Student: What is the target?

Tutor: An Imm33-like domain-containing protein from Pseudomonadota, possibly just one domain of it. The site lies mainly on strands, with aromatic and aliphatic side chains beside acidic ones.

Student: The target sequence is: MNINEIQANICLKFGSDLCEIDPNGKIGIALASLNLSPIYGVRVKPENGTEGWYIWAGERSDEHDFFQPVHAAHIIDLLPEAAPYLALEPGYKFIIDRDGYEDVWRDEEGGVLSNNKDLN

The starting minibinder, 89 residues long, is: KKKKKKKKKKKKQEKLLKEVIKELEEQLEKLLDNSEKALRLVVPALRMLRKIYDSEEFEEIMKKIVYRMLMQGFVSLDYEEIERRVRRQ

Predicted structure:
């Protein structure tokens, strides 16, 4: 299954429009800690050549150089675990690990800890 | 007919989990930047949930609550330390 099909399936699963990234666009990624778990992603509104993604693993830092700009085309090589989620529309967040954990949600559907999936 | 009892139990558990998560969220937002107080709120809630859910369901619930807490910066401890506190105390 190619990455475009995988991304479309993820968008369908979580109720997102398909918002494909520009491979030449930039994302913010915390390169020094990608081997850690869990892996976090937040997509804000794209601006000024960014796709709006900020991706890190483990502990987050407020240091100005924690996130490095990376062309989105490199994510499949740098962090293939995150690639399926990158077509989620702005406002989406994800938390994943390498053991099958998956938590994906959108800001307007709930608070920080709330699961806004219809439990019924 | 007999399966309605299982469905009612699962529905009750889901309602309880939703209420616990909502209460944690409301209280944690008030405690920004105080990891010790946040842990004193979260660890007892996780211990209660551990008694209600089976092991596999509880592991997913604990990951969800703890990972979202860590993502937002409510606590500075790692997942394994929080897990140790939940299981020991």
């Amino acid at each position: 299954m190619n990455i475009n099909e995988i991304q479309a399936n993820i968008c369908l699963k979580f109720g997102s429009d398909l918002c494909e990234i520009d491979p030449n666009g930039k994302i913010g990624i915390a390169l020094a800690s990608l081997n850690l778990s869990p892996i976090y992603g937040v997509r804000v509104k794209p601006e000024n050549g960014t796709e709006g993604w900020y991706i890190w693993a483990g502990e987050r830092s407020d240091e100005h150089d924690f996130f490095q700009p990376v062309h989105a085309a490199h994510i499949i090589d740098l962090l293939p675990e995150a690639a399926p989620y990158l077509a989620l529309e702005p406002g989406y967040k994800f938390i994943i690990d390498r053991d099958g954990y998956e938590d994906v949600w959108r800001d307007e559907e709930g608070g920080v800890l709330s699961n806004n999936k219809d439990l019924n | 007919k007999k399966k309605k009892k299982k469905k009612k139990k699962k529905k009750k558990q889901e309602k309880l989990l939703k209420e616990v998560i909502k209460e944690l969220e409301e209280q944690l937002e008030k405690l920004l930047d105080n990891s010790e107080k946040a842990l004193r709120l979260v660890v007892p809630a996780l211990r209660m949930l551990r008694k209600i859910y089976d092991s596999e369901e509880f592991e997913e619930i604990m990951k969800k609550i703890v990972y979202r807490m860590l993502m937002q910066g409510f606590v500075s401890l790692d997942y394994e330390e929080i897990e140790r506190r939940v299981r020991r105390q």

How do they meet?

Tutor: Through the binder's third helix. Its M71 and Y67 lie against a largely hydrophobic patch, while its K63 and R68 form salt bridges with target D97 and D103. All structures and binding effects here are computed estimates that only experiments could confirm.

Student: What happens with R40->E and E60->R in the binder? R40 has no steady contact, and E60 grazes target Y101.

Tutor: The pair is predicted to strengthen binding and becomes the running best. Neither position gains a contact, but the binder's first helix now reaches target V112, L113 and D118. Arginine may suit the acidic surroundings better than glutamate, though neither substitution is tested alone.

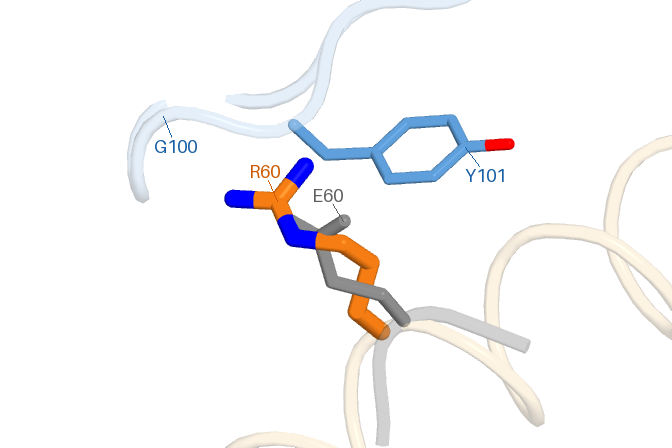
E60->R near target G100 and Y101, with the old side chain gray, the new one orange and target residues blue. Only one of the repeated predictions is pictured each time, with dashes for its possible hydrogen bonds; the discussion ignores those that don't recur across predictions.

Student: And K63->A with K64->N? K63 bridges to target D97 and D99, K64 to D103, and both touch Y101.

Tutor: This variant is a far poorer predicted binder, with no reliable placement on the target. Removing two positive charges facing aspartates is the likely cause.

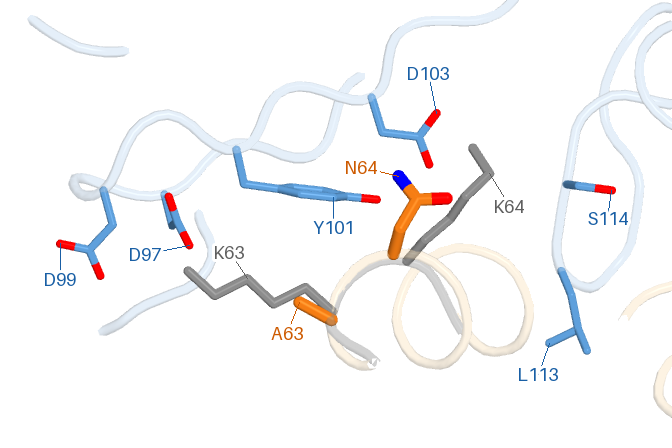
Overlay of K63->A and K64->N near target D97, D99, Y101 and D103.

Student: What about L24->M, K63->Y and R68->M? L24 touches target L113, K63 has its salt bridges, and R68 pairs with D103, rests on W105 and hydrogen-bonds to the G111 to N115 stretch.

Tutor: Together they are predicted to weaken binding sharply, and no dependable complex emerges. Tyrosine and methionine offer bulk, but presumably cannot stand in for the charges.

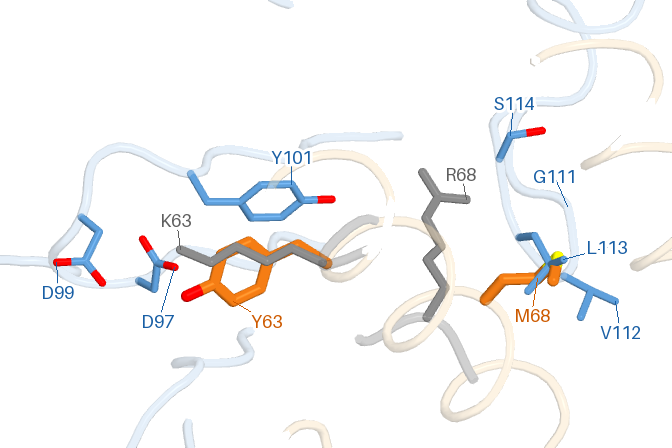
Overlay of K63->Y and R68->M near target D97, D99, Y101 and L113.

Student: Suppose we take K22->W, M69->L and M71->I. K22 touches target L119, M69 brushes L113, and M71 nestles among Y40, W56, K93, I95 and W105.

Tutor: That gives a poorer predicted binder. I71 keeps those neighbors and adds target V42 and a backbone hydrogen bond to target R60, but the binder shifts, and W22 and L69 make no steady contact. Branched isoleucine may fit differently from flexible methionine, though the other substitutions could be responsible.

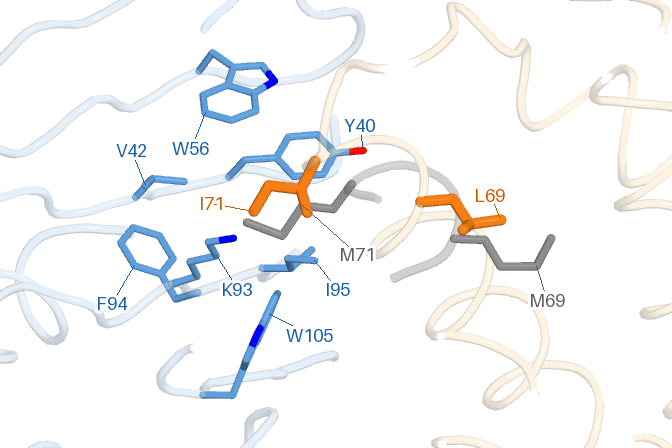
M71->I and M69->L with target Y40, V42, W56, I95 and W105.

Student: How do E29->K, Y67->R and M69->P fare? E29 touches target V112, M69 skims L113, and Y67 lies against P38, I95 and Y101 while hydrogen-bonding to D97.

Tutor: They are predicted to weaken binding greatly. R67 keeps those neighbors and forms a salt bridge with target D97, but the binder moves and its first helix loses contacts. Proline probably distorts the third helix, so the arginine cannot be judged separately.

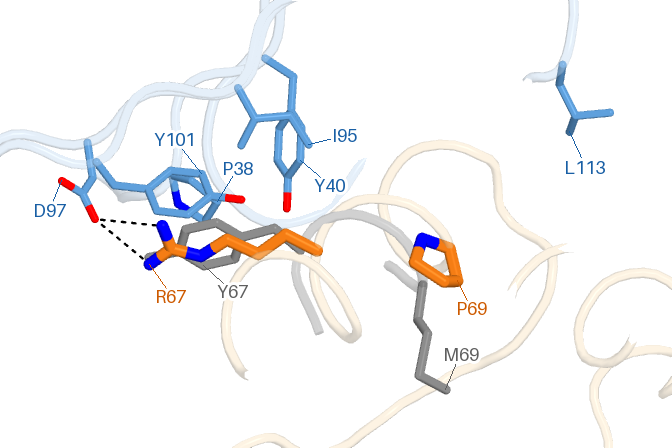
Y67->R and M69->P with target P38, I95, D97, Y101 and L113.

Student: Take K18->Q, K63->A and R68->A. K18 hydrogen-bonds to the backbone of target D118, and the other two pair with the aspartates.

Tutor: The result is a much poorer predicted binder whose position is unresolved. Alanine can neither reach nor complement the carboxylates, which may explain it.

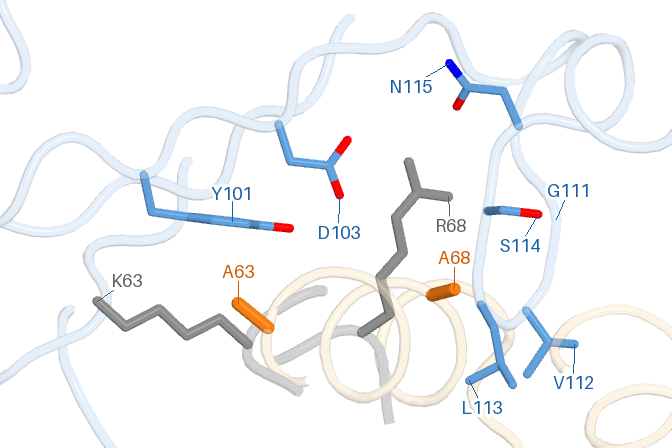
Overlay of K63->A and R68->A near target Y101, D103 and S114.

Student: What of L28->V and M71->S? L28 leans on target L113, and M71 fills the hydrophobic patch.

Tutor: These are predicted to weaken binding substantially. The binder shifts, V28 loses its contact, and S71 touches only target Y40. Small, polar serine likely leaves the surface around target W56, I95 and W105 uncovered.

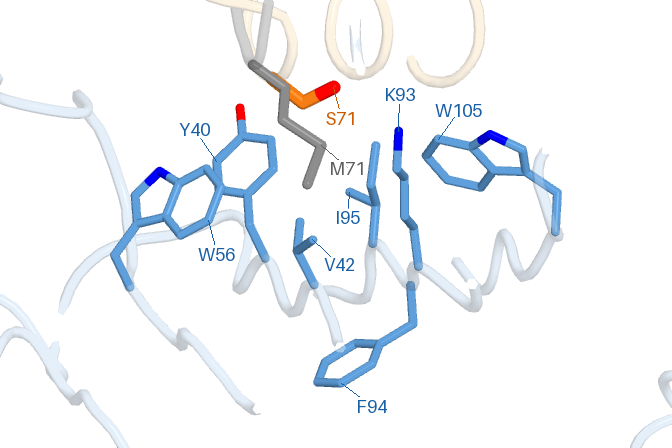
M71->S with target Y40, W56, K93, I95 and W105.

Student: And E25->D, Y67->M and R68->Y? E25 hydrogen-bonds to the backbone of target L113 and S114, Y67 to D97, and R68 pairs with D103.

Tutor: This is a far poorer predicted binder, without a trustworthy docked structure. Losing tyrosine's ring and hydroxyl along with arginine's charge plausibly undoes both packing and polar pairing.

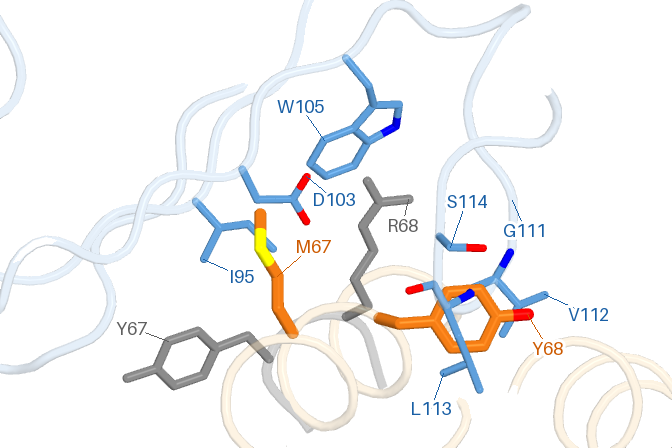
Overlay of Y67->M and R68->Y near target I95, D103 and W105.

Student: Consider M69->R and L70->F. The old residues only graze target L113 and Y40, respectively.

Tutor: The pair is predicted to weaken binding considerably. F70 presses against target Y40, G58 and E59, R69 finds no steady partner, and the binder shifts. The ring may be too bulky there, so added contact need not mean a better fit.

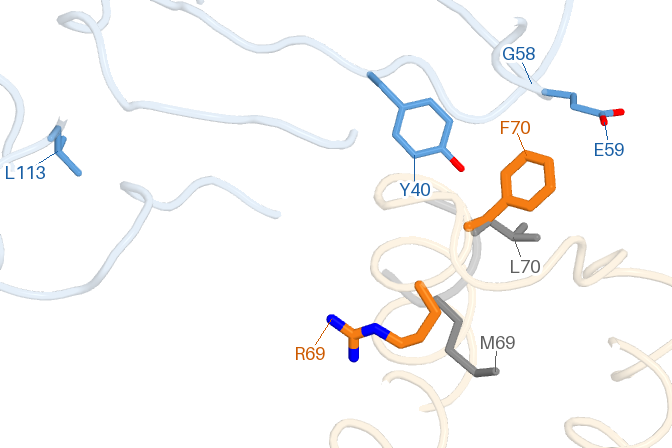
M69->R and L70->F with target Y40, G58, E59 and L113.

Student: How about L16->Y, N34->D and L70->N? Only L70 meets the target, lightly, at Y40.

Tutor: This variant is a better predicted binder and takes over as the running best. N70 still only brushes target Y40, and Y16 and D34 make no steady contact. The binder repositions, giving up first-helix contacts with target L113 and D118, while its K64 regains a backbone hydrogen bond to Y101. Poorer variants show similar changes, so the contacts do not explain the gain.

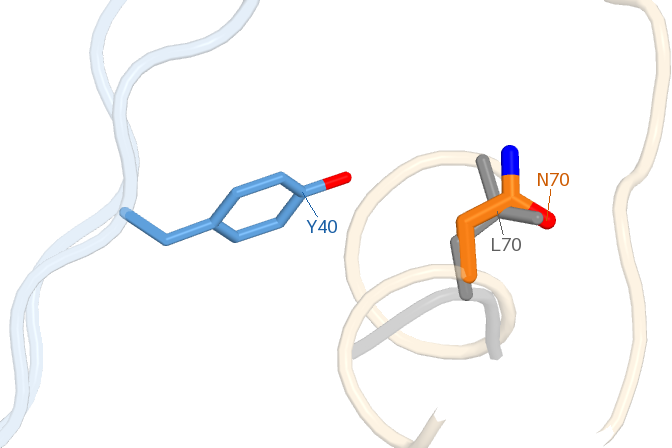
L70->N beside target Y40.

Student: From there, what do K63->Y and M71->E do? K63 pairs with target D97, and M71 sits in the patch, with a backbone hydrogen bond to target R60.

Tutor: They are predicted to weaken binding severely, leaving no credible arrangement. A salt bridge goes, and burying glutamate among hydrophobic residues is probably costly.

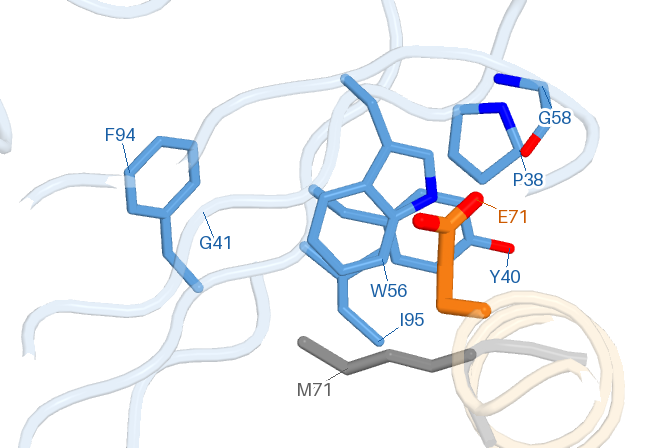
Overlay of M71->E near target Y40, W56 and I95.

Student: And L17->A with E26->K, where neither old residue steadily touches the target?

Tutor: They make a poorer predicted binder. The new residues make no steady contact either, yet binder K64 loses its hold on target Y101 and D103. The effect seems indirect, and its cause is unclear.

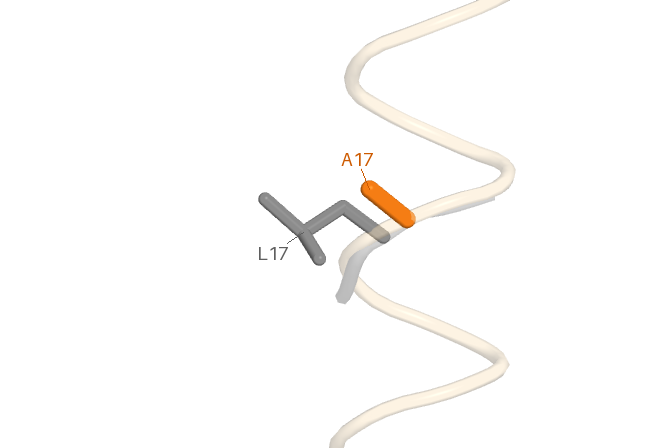
Overlay of L17->A, with no target residue close enough to draw.

Student: What follows from K18->E, K64->D and R68->I? K18 now pairs with target E108, and K64 and R68 both with D103.

Tutor: The set is predicted to weaken binding markedly, and the binder has no well-defined position. These salt bridges become impossible, and the new acids would likely repel their former partners.

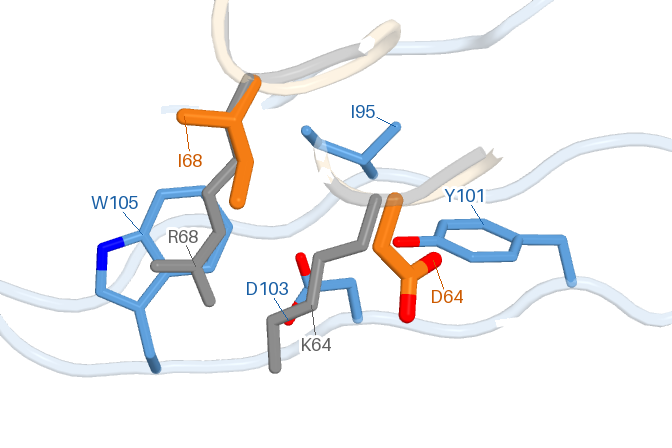
Overlay of K64->D and R68->I near target Y101, D103 and W105.

Student: What about K63->D and R68->W? K63 contacts target D97 and Y101, and R68 contacts D103 and W105.

Tutor: That is a far poorer predicted binder, with no convincing complex. Aspartate would face another acid, and tryptophan's ring apparently cannot make up for the lost charges.

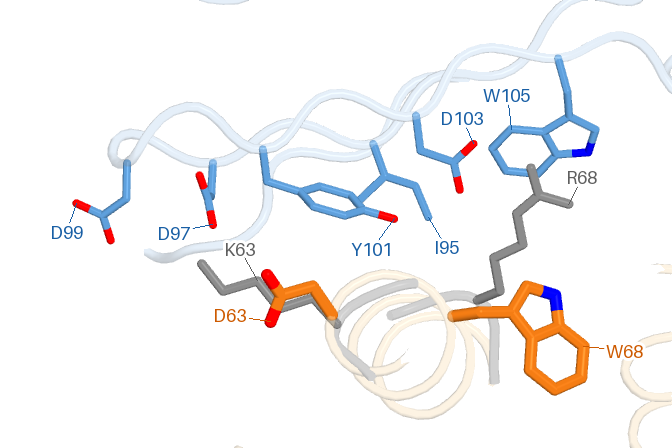
Overlay of K63->D and R68->W near target D97, D103 and W105.

Student: Suppose K18->L, K64->M and Q72->A. The lysines pair with target E108 and D103, and Q72 grazes target R60.

Tutor: These are predicted to weaken binding. M64 keeps the backbone hydrogen bond to target Y101, A72 skims S114, and L18 has no steady partner. The loss of both salt bridges probably accounts for the decline.

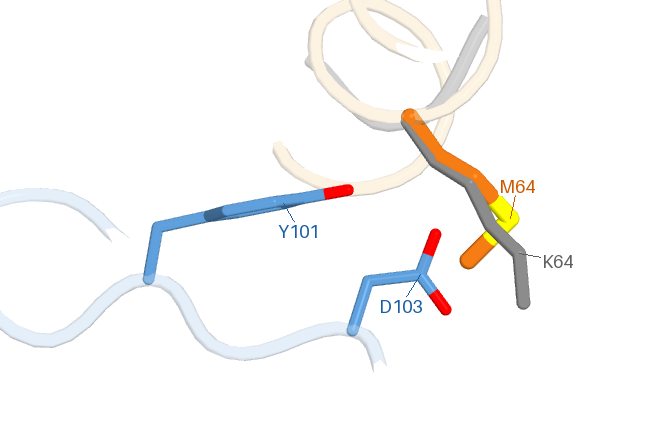
K64->M with target Y101 and D103.

Student: And Y67->R, R68->I and Q72->V? Y67 spans target P38, I95, D97 and Y101, R68 meets D103 and W105, and Q72 brushes target R60.

Tutor: A much poorer predicted binder results, and its placement is uncertain. A positive charge one position earlier seemingly cannot replace R68, at least with the tyrosine gone.

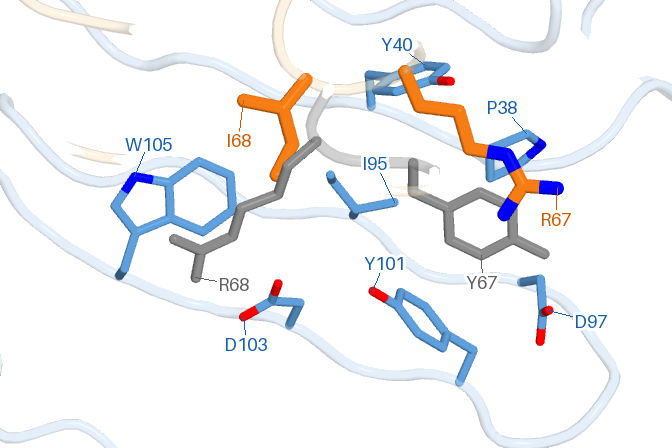
Y67->R and R68->I with target P38, I95, D97, D103 and W105.

Student: How do R60->T and Y67->H in the binder compare? Both old residues rest on target Y101, and Y67 also hydrogen-bonds to D97.

Tutor: They are predicted to weaken binding. The binder shifts and T60 hardly reaches target Y101. H67 keeps the packing partners but loses the bond to target D97, perhaps because histidine is shorter.

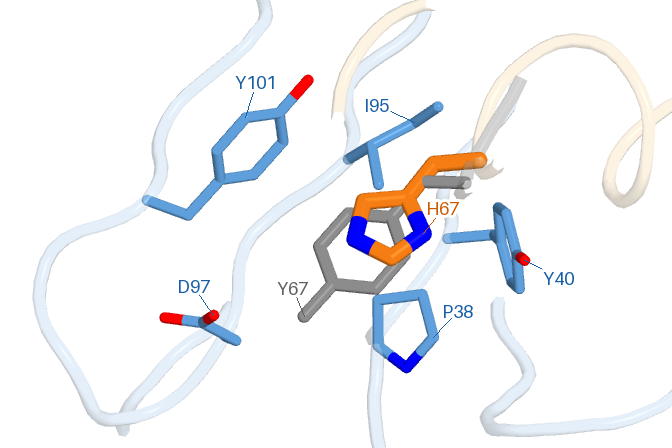
Y67->H with target P38, I95, D97 and Y101.

Student: What about K64->R, Q72->Y and F74->R? K64 holds target Y101 and D103, Q72 skims target R60, and F74 has no steady contact.

Tutor: The variant is a poorer predicted binder. Y72 hydrogen-bonds to target K93 and touches N116 and L119, and R74 meets L113. However, R64 only rests on target Y101, losing the hydrogen bond and salt bridge. The peripheral gains may not offset that.

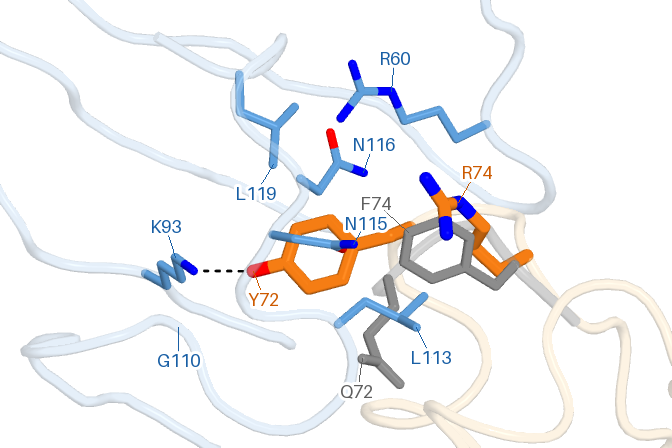
Q72->Y and F74->R with target K93, L113, N116 and L119.

Student: Which design comes out best overall?

Tutor: The one carrying L16->Y, N34->D, R40->E, E60->R and L70->N. It is a far better predicted binder than the start, with a confidently modelled interface.

Its sequence is: KKKKKKKKKKKKQEKYLKEVIKELEEQLEKLLDDSEKALELVVPALRMLRKIYDSEEFERIMKKIVYRMNMQGFVSLDYEEIERRVRRQ

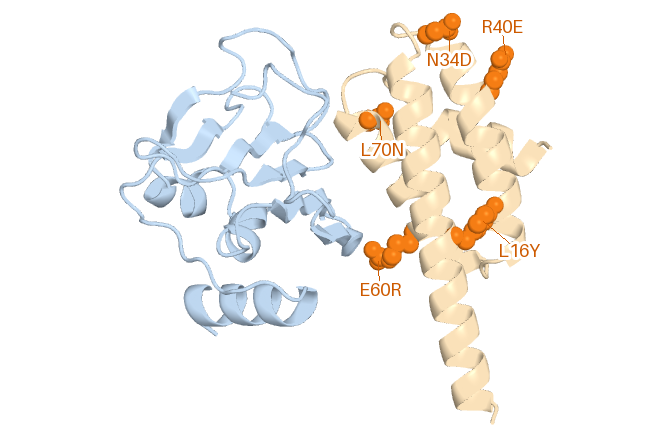
The final complex, with the target pale blue, the binder pale orange and side chains that differ from the start as orange spheres.

Student: So what does this target want from a binder?

Tutor: The predictions favor a helix combining hydrophobic packing with positive charges. Binder position 71 suits a long, nonpolar methionine among target Y40, W56, K93, I95 and W105. Position 67 suits tyrosine, which covers target P38, I95 and Y101 and hydrogen-bonds to D97. Lysine at 63 pairs with target D97, while lysine at 64 and arginine at 68 share D103. Binder R60 against target Y101 and binder K18 beside target E108 complete the interface.

Substitutions always come in groups, so individual roles are inferred. Still, every variant replacing K63 or R68 is a far poorer predicted binder. The predictions also argue against acids facing the target's aspartates, small or charged residues at 71, proline within the third helix, a bulky ring at 70, and trading central salt bridges for contacts at the edge.